Q: What is the target, and where is the site?

A: It is a halobacterial output domain-containing protein from Natronomonas, possibly a single domain of it. The site spans a helical stretch, neighbouring loops and a strand. All structures and binding effects here come from evaluating computer models, not from measurement.

Q: The target sequence is: MFRTEWSSERPPSLAVVEAVATVTDSEPTKLPLLNDAINTDALDTLFVPEADDQLRVSFVYDGLDITVDGEGSVTVSPVE

The starting binder, a nanobody, is: QVQLVESGGGLVQAGGSLRLSCAASGRTSDILLIGWFRQAPGKEREIVGAIIWDSDVAYYADSVRGRVTISRDYAQNTVYLQMNSLKPEDTAVYYCAALPPGIRRNPLRPENWDYWGQGTQVTVSS

In silico complex, binder last:
């Protein structure tokens, strides 16, 4: 499990790509397009820094389980 | 330019299940998210959950997490809200809504959604 953060300066779509690049020891440009796994405009729209509800979205990207939550967390885990 | 029509509401006993449908038509390229909202008598309209139109990824409000599922039928441009283990507190008018692409907006606020259906009543008796 690898955990990092998103924020208004580092939206979820960027945070996810950077996290997966770190976990896989890959250059971000060598990864699959995130937009092929999830609509990145939708992801970044769902997660606003001032949301007071616990929003959570999970999906598979590059063979890894990705979880984004409204508290600013991005978690990368092996697919079970 | 997007039209939304809800159906499937009705009366159900507590512990029961109900599936609501939201049929979308018109300029569906103007849809980023489809959301389900509900409004109980005397209360503000609140989000139940939402689905990303082209990715089948959904989220759910805490009050319904584990009891509802949002899914999409791509062939019919229809989004479903499957509700299980219904409680009297779930009694409300349920609305579907669409949020277009563009400026990032807080999806938890009903005023940020541009297109709305007319609503379908769900009544859960004890």
């Amino acid at each position: 499990m690898f955990r990092t953060e998103w924020s208004s300066e580092r939206p979820p779509s960027l945070a996810v790509v950077e996290a997966v690049a770190t976990v896989t020891d890959s250059e971000p440009t060598k990864l699959p397009l995130l937009n092929d796994a999830i609509n990145t405009d939708a992801l970044d729209t769902l997660f606003v820094p001032e949301a007071d509800d616990q929003l959570r979205v999970s999906f598979v990207y590059d063979g890894l389980d990705i979880t984004v939550d409204g508290e600013g967390s991005v978690t990368v885990s092996p697919v079970e | 330019q997007v039209q939304l029509v809800e159906s499937g509401g009705g009366l159900v006993q507590a512990g029961g299940s109900l599936r609501l449908s939201c049929a979308a038509s018109g300029r569906t390229s103007d849809i980023l998210l489809i959301g389900w909202f509900r409004q109980a008598p005397g209360k503000e309209r609140e989000i139940v959950g939402a689905i990303i139109w082209d990715s089948d990824v959904a989220y759910y409000a805490d009050s319904v997490r584990g009891r509802v599922t949002i899914s999409r039928d791509y062939a019919q441009n229809t989004v479903y809200l499957q509700m299980n283990s219904l409680k009297p507190e779930d009694t409300a008018v349920y609305y579907c809504a669409a949020l277009p692409p563009g400026i990032r907006r807080n999806p938890l606020r009903p005023e940020n959604w541009d297109y709305w259906g007319q609503g379908t009543q769900v009544t859960v008796s004890s």

Numbering runs sequentially along each chain. In the first round, binder Leu33 goes to Phe and Leu108 to Gln. They rest against target Leu46 and Asp53, respectively. What happens?

A: The design ranks far better and becomes the current lead. Phe33 in CDR1 covers target Ala42, Thr45 and Leu46, while Gln108 in CDR3 hydrogen-bonds to the target's Asp52 backbone. The ring plausibly covers the helix more fully, though either replacement could be responsible.

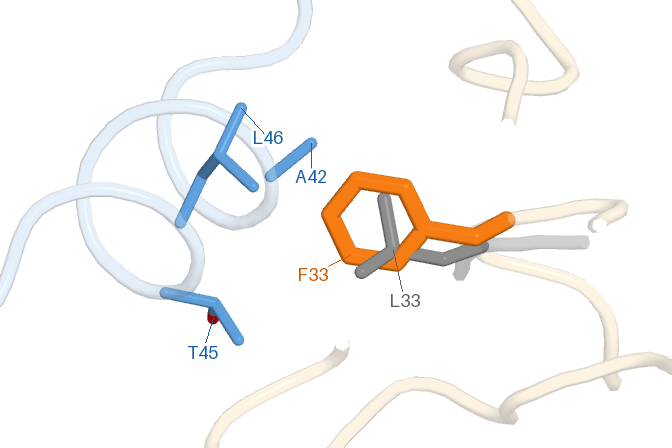
Leu33 to Phe beside target Ala42, Thr45 and Leu46, with the old side chain gray, the new orange and the target blue. In every panel, a dashed line is a polar contact in that particular model; the discussion ignores those that don't recur across predictions.

Q: Next come Ile34 to Leu, Asp54 to Ser and Ile103 to Pro. Only Asp54, in CDR2, has a steady contact, hydrogen-bonding to target Asn39.

A: This ranks better, and all three carry forward. Ser54 keeps the bond, while Leu34 and Pro103 make no steady contact. Shedding a negative charge may suit this acidic target, but the contacts don't explain the gain.

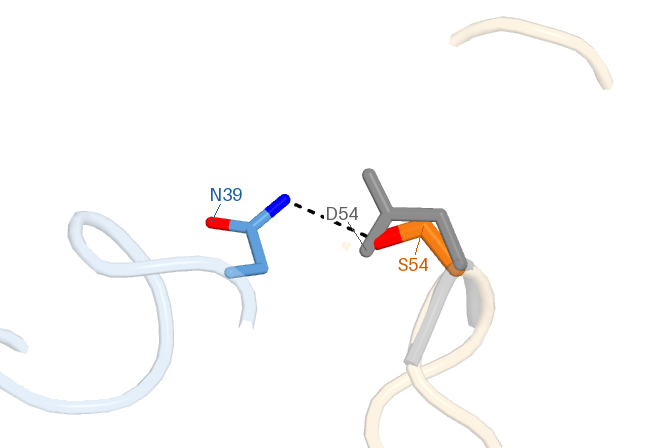
Asp54 to Ser beside target Asn39.

Q: What about Leu32 to Ser, Ile52 to Tyr and Arg104 to Ser? Leu32 touches target Ala42, Ile52 meets Ile38 and Ala42, and Arg104 grazes Asp44.

A: They are predicted to be strongly deleterious, so the lead stays. No reliable binding arrangement emerges. Serine may give up hydrophobic contact at 32, and tyrosine may crowd 52.

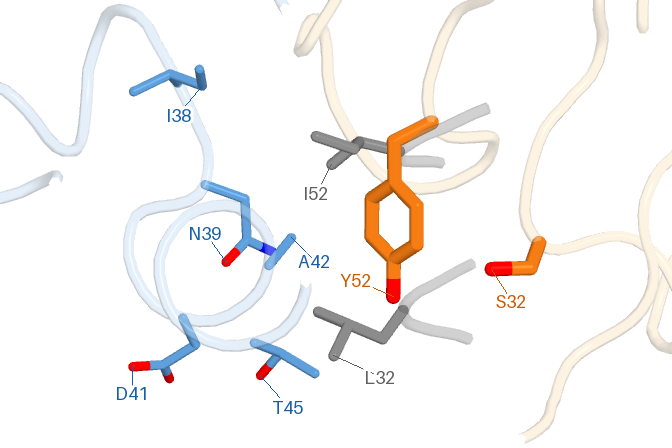
Ile52 to Tyr and Leu32 to Ser near target Ile38 and Ala42.

Q: And Gln108 to His with Asn112 to Ser? Gln108 now only brushes target Asp52 and Leu55, and Asn112 has no steady partner.

A: The pair ranks better and gives the new current lead. His108 hydrogen-bonds to the target's Leu46 backbone and lies against Leu46 and Ala51, suggesting that a polar ring suits this spot. Ser112 makes no steady contact. Binder Arg65 also no longer sits near the like-charged target Arg56, which may help.

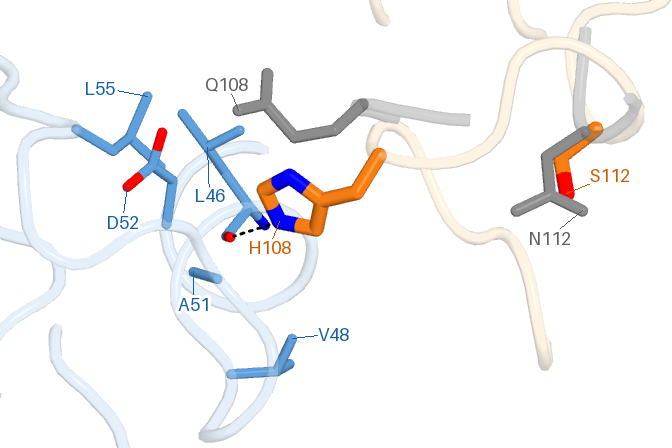
Gln108 to His and Asn112 to Ser, with target Leu46, Ala51 and Leu55.

Q: Suppose CDR3 takes Pro101 to Tyr and His108 to Ile. Pro101 skims target Asp41, and His108 holds Leu46 and Ala51.

A: That ranks far worse than the lead. Tyr101 gains a hydrogen bond to target Asn39, but Ile108 touches Leu55 instead of the histidine's partners. Its side chain cannot hydrogen-bond, a likely cost.

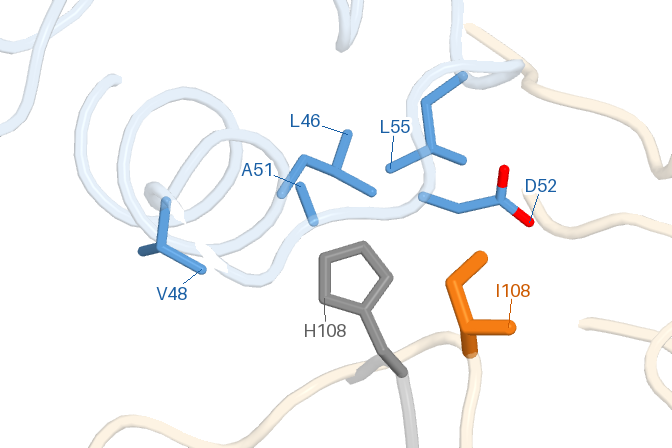
His108 to Ile among target Leu46, Ala51 and Leu55.

Q: How about Ser55 to Trp and Pro101 to Ser? Ser55 touches target Ile38 and bonds to the Asn39 backbone, while Pro101 grazes Asp41.

A: The prediction is strongly deleterious, with no dependable placement of the binder. Tryptophan cannot reproduce serine's compact hydroxyl contact, and losing proline may loosen CDR3.

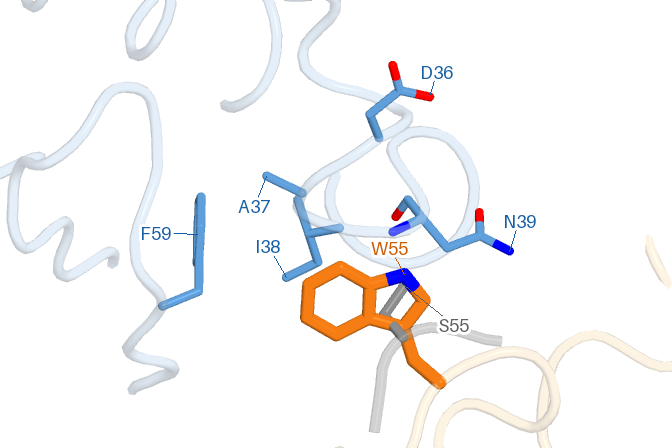
Ser55 to Trp near target Ile38 and Asn39.

Q: Take Ser55 to His, Val57 to Gln and His108 to Met. Binder Ser55 and Val57 share target Ile38, Ser55 bonds to Asn39, and His108 bonds to Leu46.

A: The variant ranks far worse. His55 bonds to the target backbone at Asn35 and Asn39, and Gln57 reaches target Ile38, Val57 and Phe59. Met108, however, settles on Leu55 without the Leu46 bond. Added CDR2 contacts apparently don't make up for that, and may bring strain of their own.

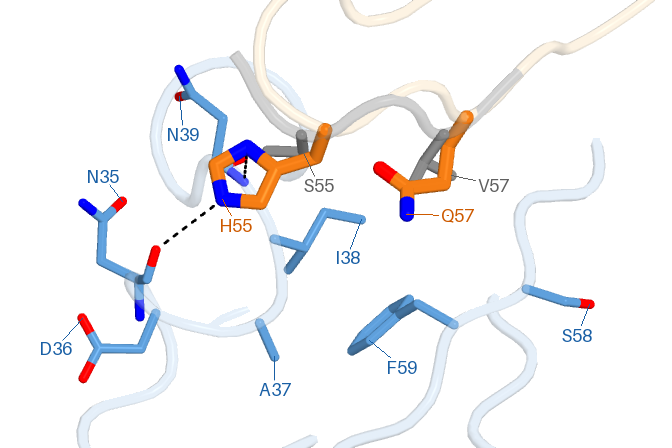
Ser55 to His and Val57 to Gln near target Asn35, Ile38, Asn39 and Phe59.

Q: What of Ser54 to Asp, Pro100 to Leu and His108 to Leu? Ser54 bonds to target Asn39, Pro100 lacks a steady contact, and His108 meets Leu46 and Ala51.

A: Together they rank much worse. Asp54 keeps the Asn39 bond, Leu100 finds no partner, and Leu108 lies against target Asp52. Trading a hydrogen bond for a nonpolar group beside an acid probably hurts, as may the restored charge.

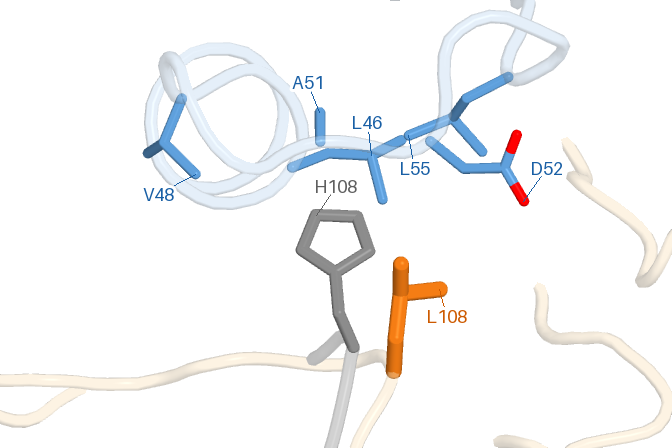
His108 to Leu near target Leu46, Ala51 and Asp52.

Q: Consider Phe33 to Met and Pro107 to Ala. Both old residues cover target Thr45 and Leu46, and Phe33 also reaches Ala42.

A: These are predicted to be highly deleterious, and the model finds no convincing complex. Two rigid rings leave the same helical patch, presumably weakening the fit.

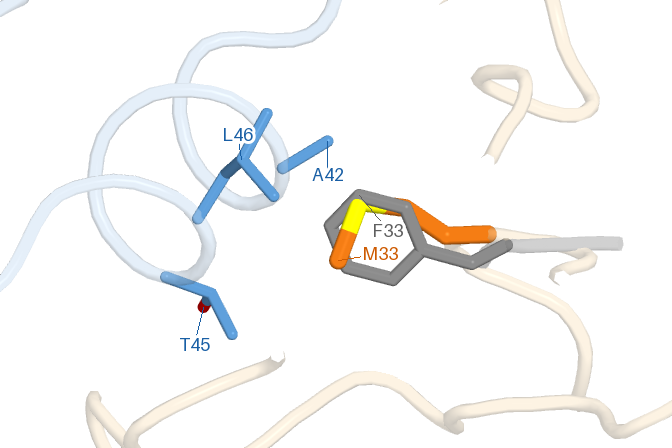
Phe33 to Met beside target Ala42, Thr45 and Leu46.

Q: And Phe33 to Ile with His108 to Ile? Both currently touch target Leu46, with Phe33 also on Ala42 and Thr45 and His108 on Ala51.

A: The result ranks far below the lead. Ile33 keeps target Ala42 and Leu46 but misses Thr45, as binder Pro107 now does. Ile108 shifts to target Asp52. Thinner helix coverage and the missing hydrogen bond could both matter.

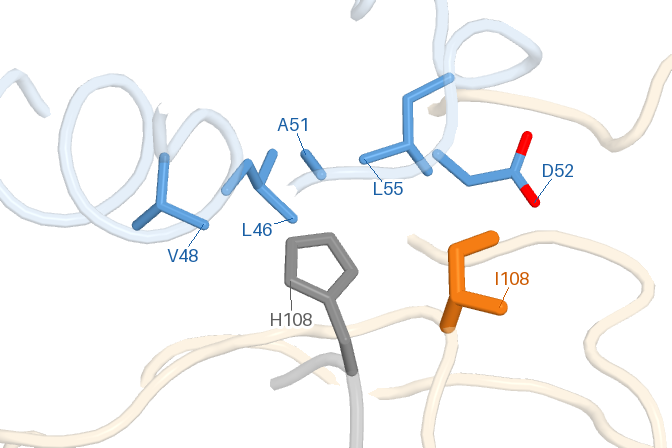
His108 to Ile near target Leu46, Ala51 and Asp52.

Q: Now for Phe33 to Tyr, Tyr59 to Lys and Pro107 to Val. All three touch target Leu46, and Tyr59 extends to target Leu55 and Val57.

A: A strongly deleterious effect is predicted, and the binder's position becomes uncertain. Lysine would bring charge to a hydrophobic patch, though any of the three could disturb the cluster around Leu46.

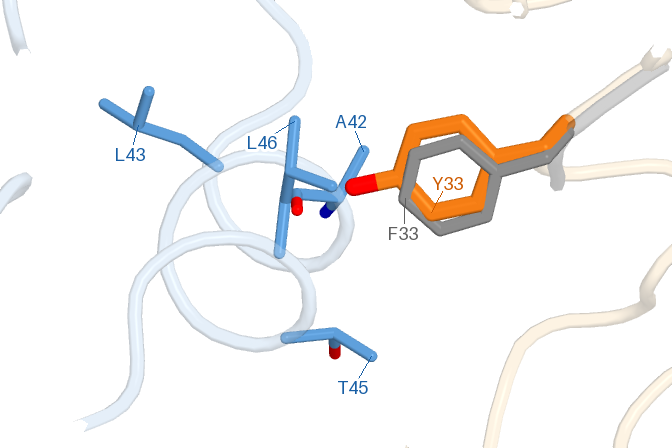
Phe33 to Tyr, overlaid on the earlier design's pose, near target Ala42, Thr45 and Leu46.

Q: What follows from Ser55 to Asp and Tyr59 to Glu? Ser55 meets target Ile38 and Asn39, and Tyr59 covers target Leu46, Leu55 and Val57.

A: This ranks far worse, without a trustworthy docked structure. Two carboxylates near nonpolar side chains on an acidic target are probably a poor match.

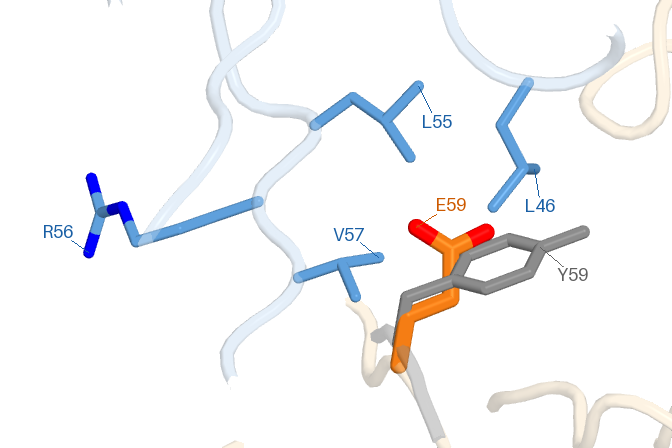
Tyr59 to Glu near target Leu46, Leu55 and Val57.

Q: How do Ser54 to Leu, Ser55 to Ala and Val57 to Arg fare? The serines bond to target Asn39, and binder Val57 touches Ile38.

A: They rank much worse, leaving the binding geometry unresolved. Both hydroxyls disappear and a long charged side chain arrives beside Ile38, which likely unsettles CDR2.

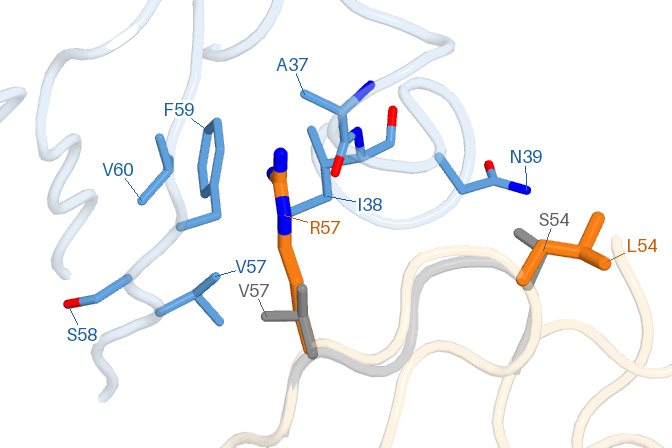
Ser54 to Leu and Val57 to Arg, overlaid on the earlier design's pose, near target Ile38 and Asn39.

Q: Then Leu32 to Trp, Pro107 to Glu and His108 to Leu? The old residues contact the target helix at Ala42, Thr45 and Leu46.

A: The set is predicted to be severely deleterious, and no clear complex forms in the model. Bulk at 32, charge at 107 and the loss of histidine's bond are all plausible causes.

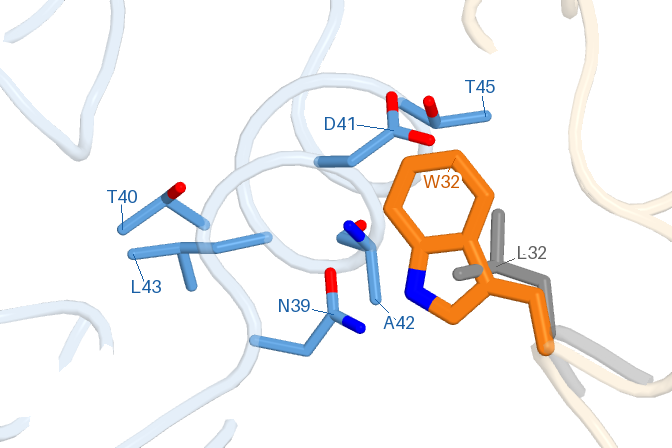
Leu32 to Trp, overlaid on the earlier design's pose, near target Asp41, Ala42 and Thr45.

Q: What if Leu32 to Trp comes with Asn106 to Gly? Leu32 sits on target Ala42, and Asn106 just reaches Glu50.

A: It ranks far worse, again with no reliable placement. Tryptophan may be too large here, but glycine could also make CDR3 too flexible.

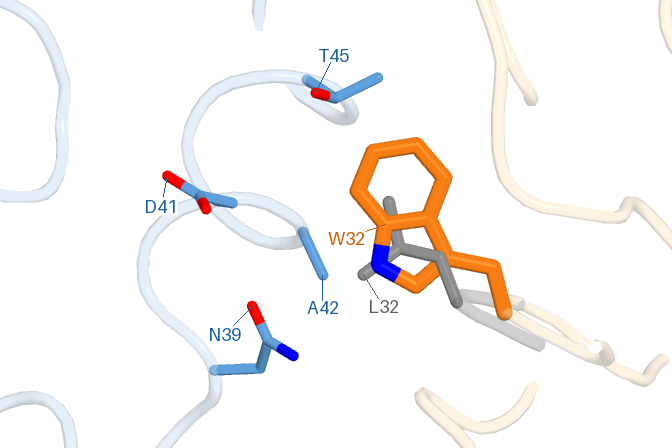
Leu32 to Trp near target Asp41, Ala42 and Thr45.

Q: And Pro101 to His with Asn106 to Thr? The old residues only graze target Asp41 and Glu50, respectively.

A: The prediction is strongly deleterious. His101 brushes target Asn39 and Thr106 has no steady contact. The unchanged binder His108 loses its hold on target Leu46 and Ala51, suggesting that these peripheral residues shape the loop that positions it.

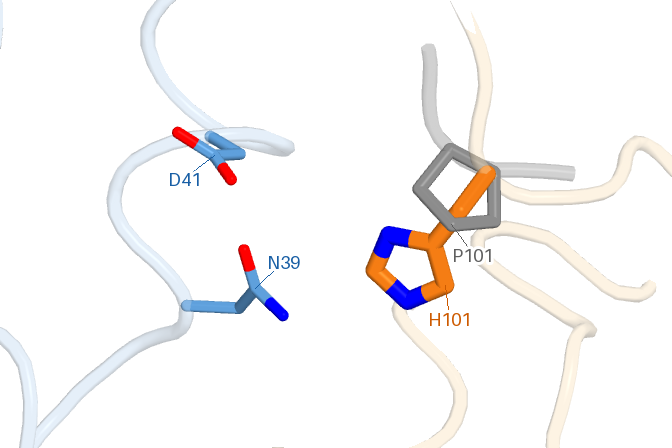
Pro101 to His near target Asn39 and Asp41.

Q: What about Phe33 to Tyr and Ile52 to Val? Phe33 covers target Ala42, Thr45 and Leu46, and Ile52 touches Ile38 and Ala42.

A: Although conservative, the pair ranks far worse and yields no credible binding arrangement. An added hydroxyl may crowd the helix, or the shorter valine may leave a gap.

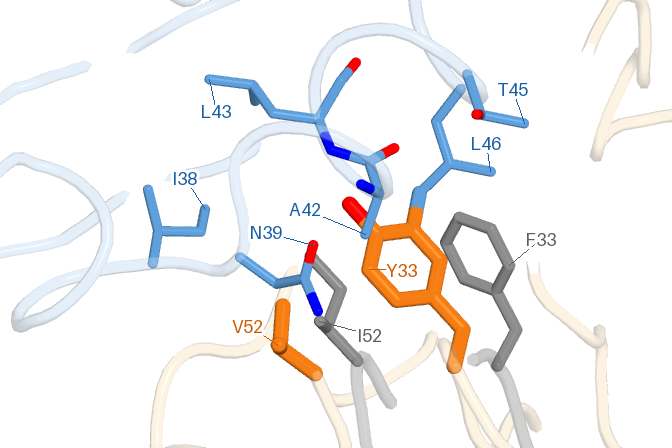
Phe33 to Tyr and Ile52 to Val near target Ile38, Ala42 and Leu46.

Q: Suppose Phe33 goes to Met, Tyr59 to Ile and Pro107 to Ile, where all three contact target Leu46.

A: That is predicted to be highly deleterious, with the binder's placement in doubt. The new residues are all hydrophobic, so shape probably matters too.

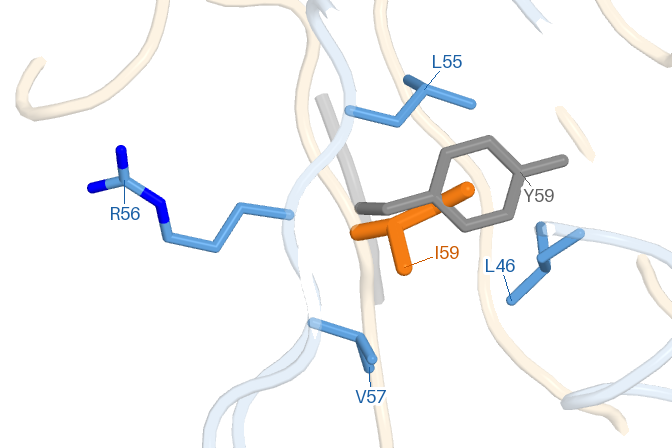
Tyr59 to Ile near target Leu46, Leu55 and Val57.

Q: And Ile52 to Phe with Pro107 to Ile? Ile52 lies on target Ile38 and Ala42, and Pro107 on Thr45 and Leu46.

A: The variant ranks much worse and has no dependable modelled complex. Phenylalanine may overfill the space, while isoleucine lacks proline's backbone restraint.

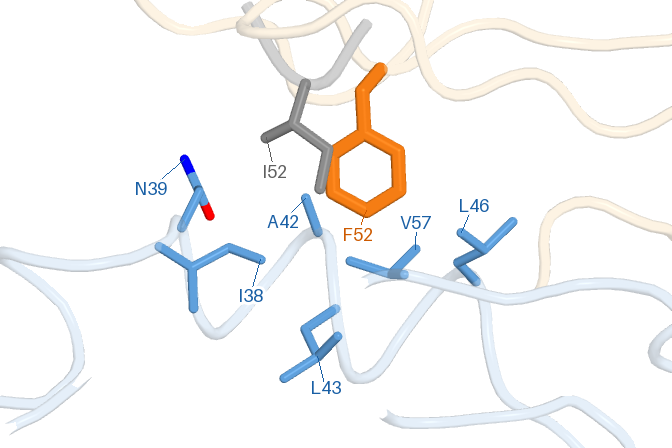
Ile52 to Phe near target Ile38, Ala42 and Leu46.

Q: Which design comes out best overall?

A: The lead from round four, which ranks far better than the start and has a confidently predicted interface. It carries Phe33, Leu34, Ser54, Pro103, His108 and Ser112: QVQLVESGGGLVQAGGSLRLSCAASGRTSDILFLGWFRQAPGKEREIVGAIIWSSDVAYYADSVRGRVTISRDYAQNTVYLQMNSLKPEDTAVYYCAALPPGPRRNPHRPESWDYWGQGTQVTVSS

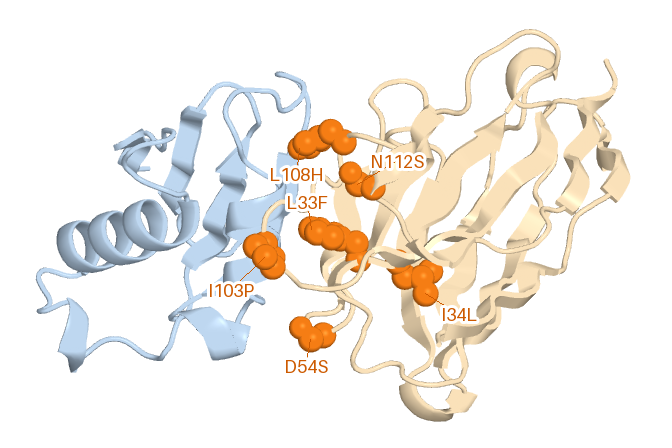
The final complex, with the target pale blue, the binder pale orange and side chains that differ from the start as orange spheres.

Q: What does this target want from a binder?

A: The predictions favor closely fitted hydrophobic cover on its helix: binder Phe33 and Pro107 over Thr45 and Leu46, Leu32 on Ala42, and aromatic Tyr59 linking Leu46 to target Leu55 and Val57. Target Ile38 takes the aliphatic binder residues Ile52 and Val57. Hydrogen bonds flank this patch, from small, neutral Ser54 and Ser55 to target Asn39, and from the polar ring of His108 to the Leu46 backbone.

Replacements always come in groups, so individual roles remain inferences. Still, the predictions argue against extra bulk at binder positions 32, 52 and 55, charge on the hydrophobic patch, nonpolar side chains at 108, and disturbing Pro101, Asn106 or Pro107, which appear to hold CDR3 in shape.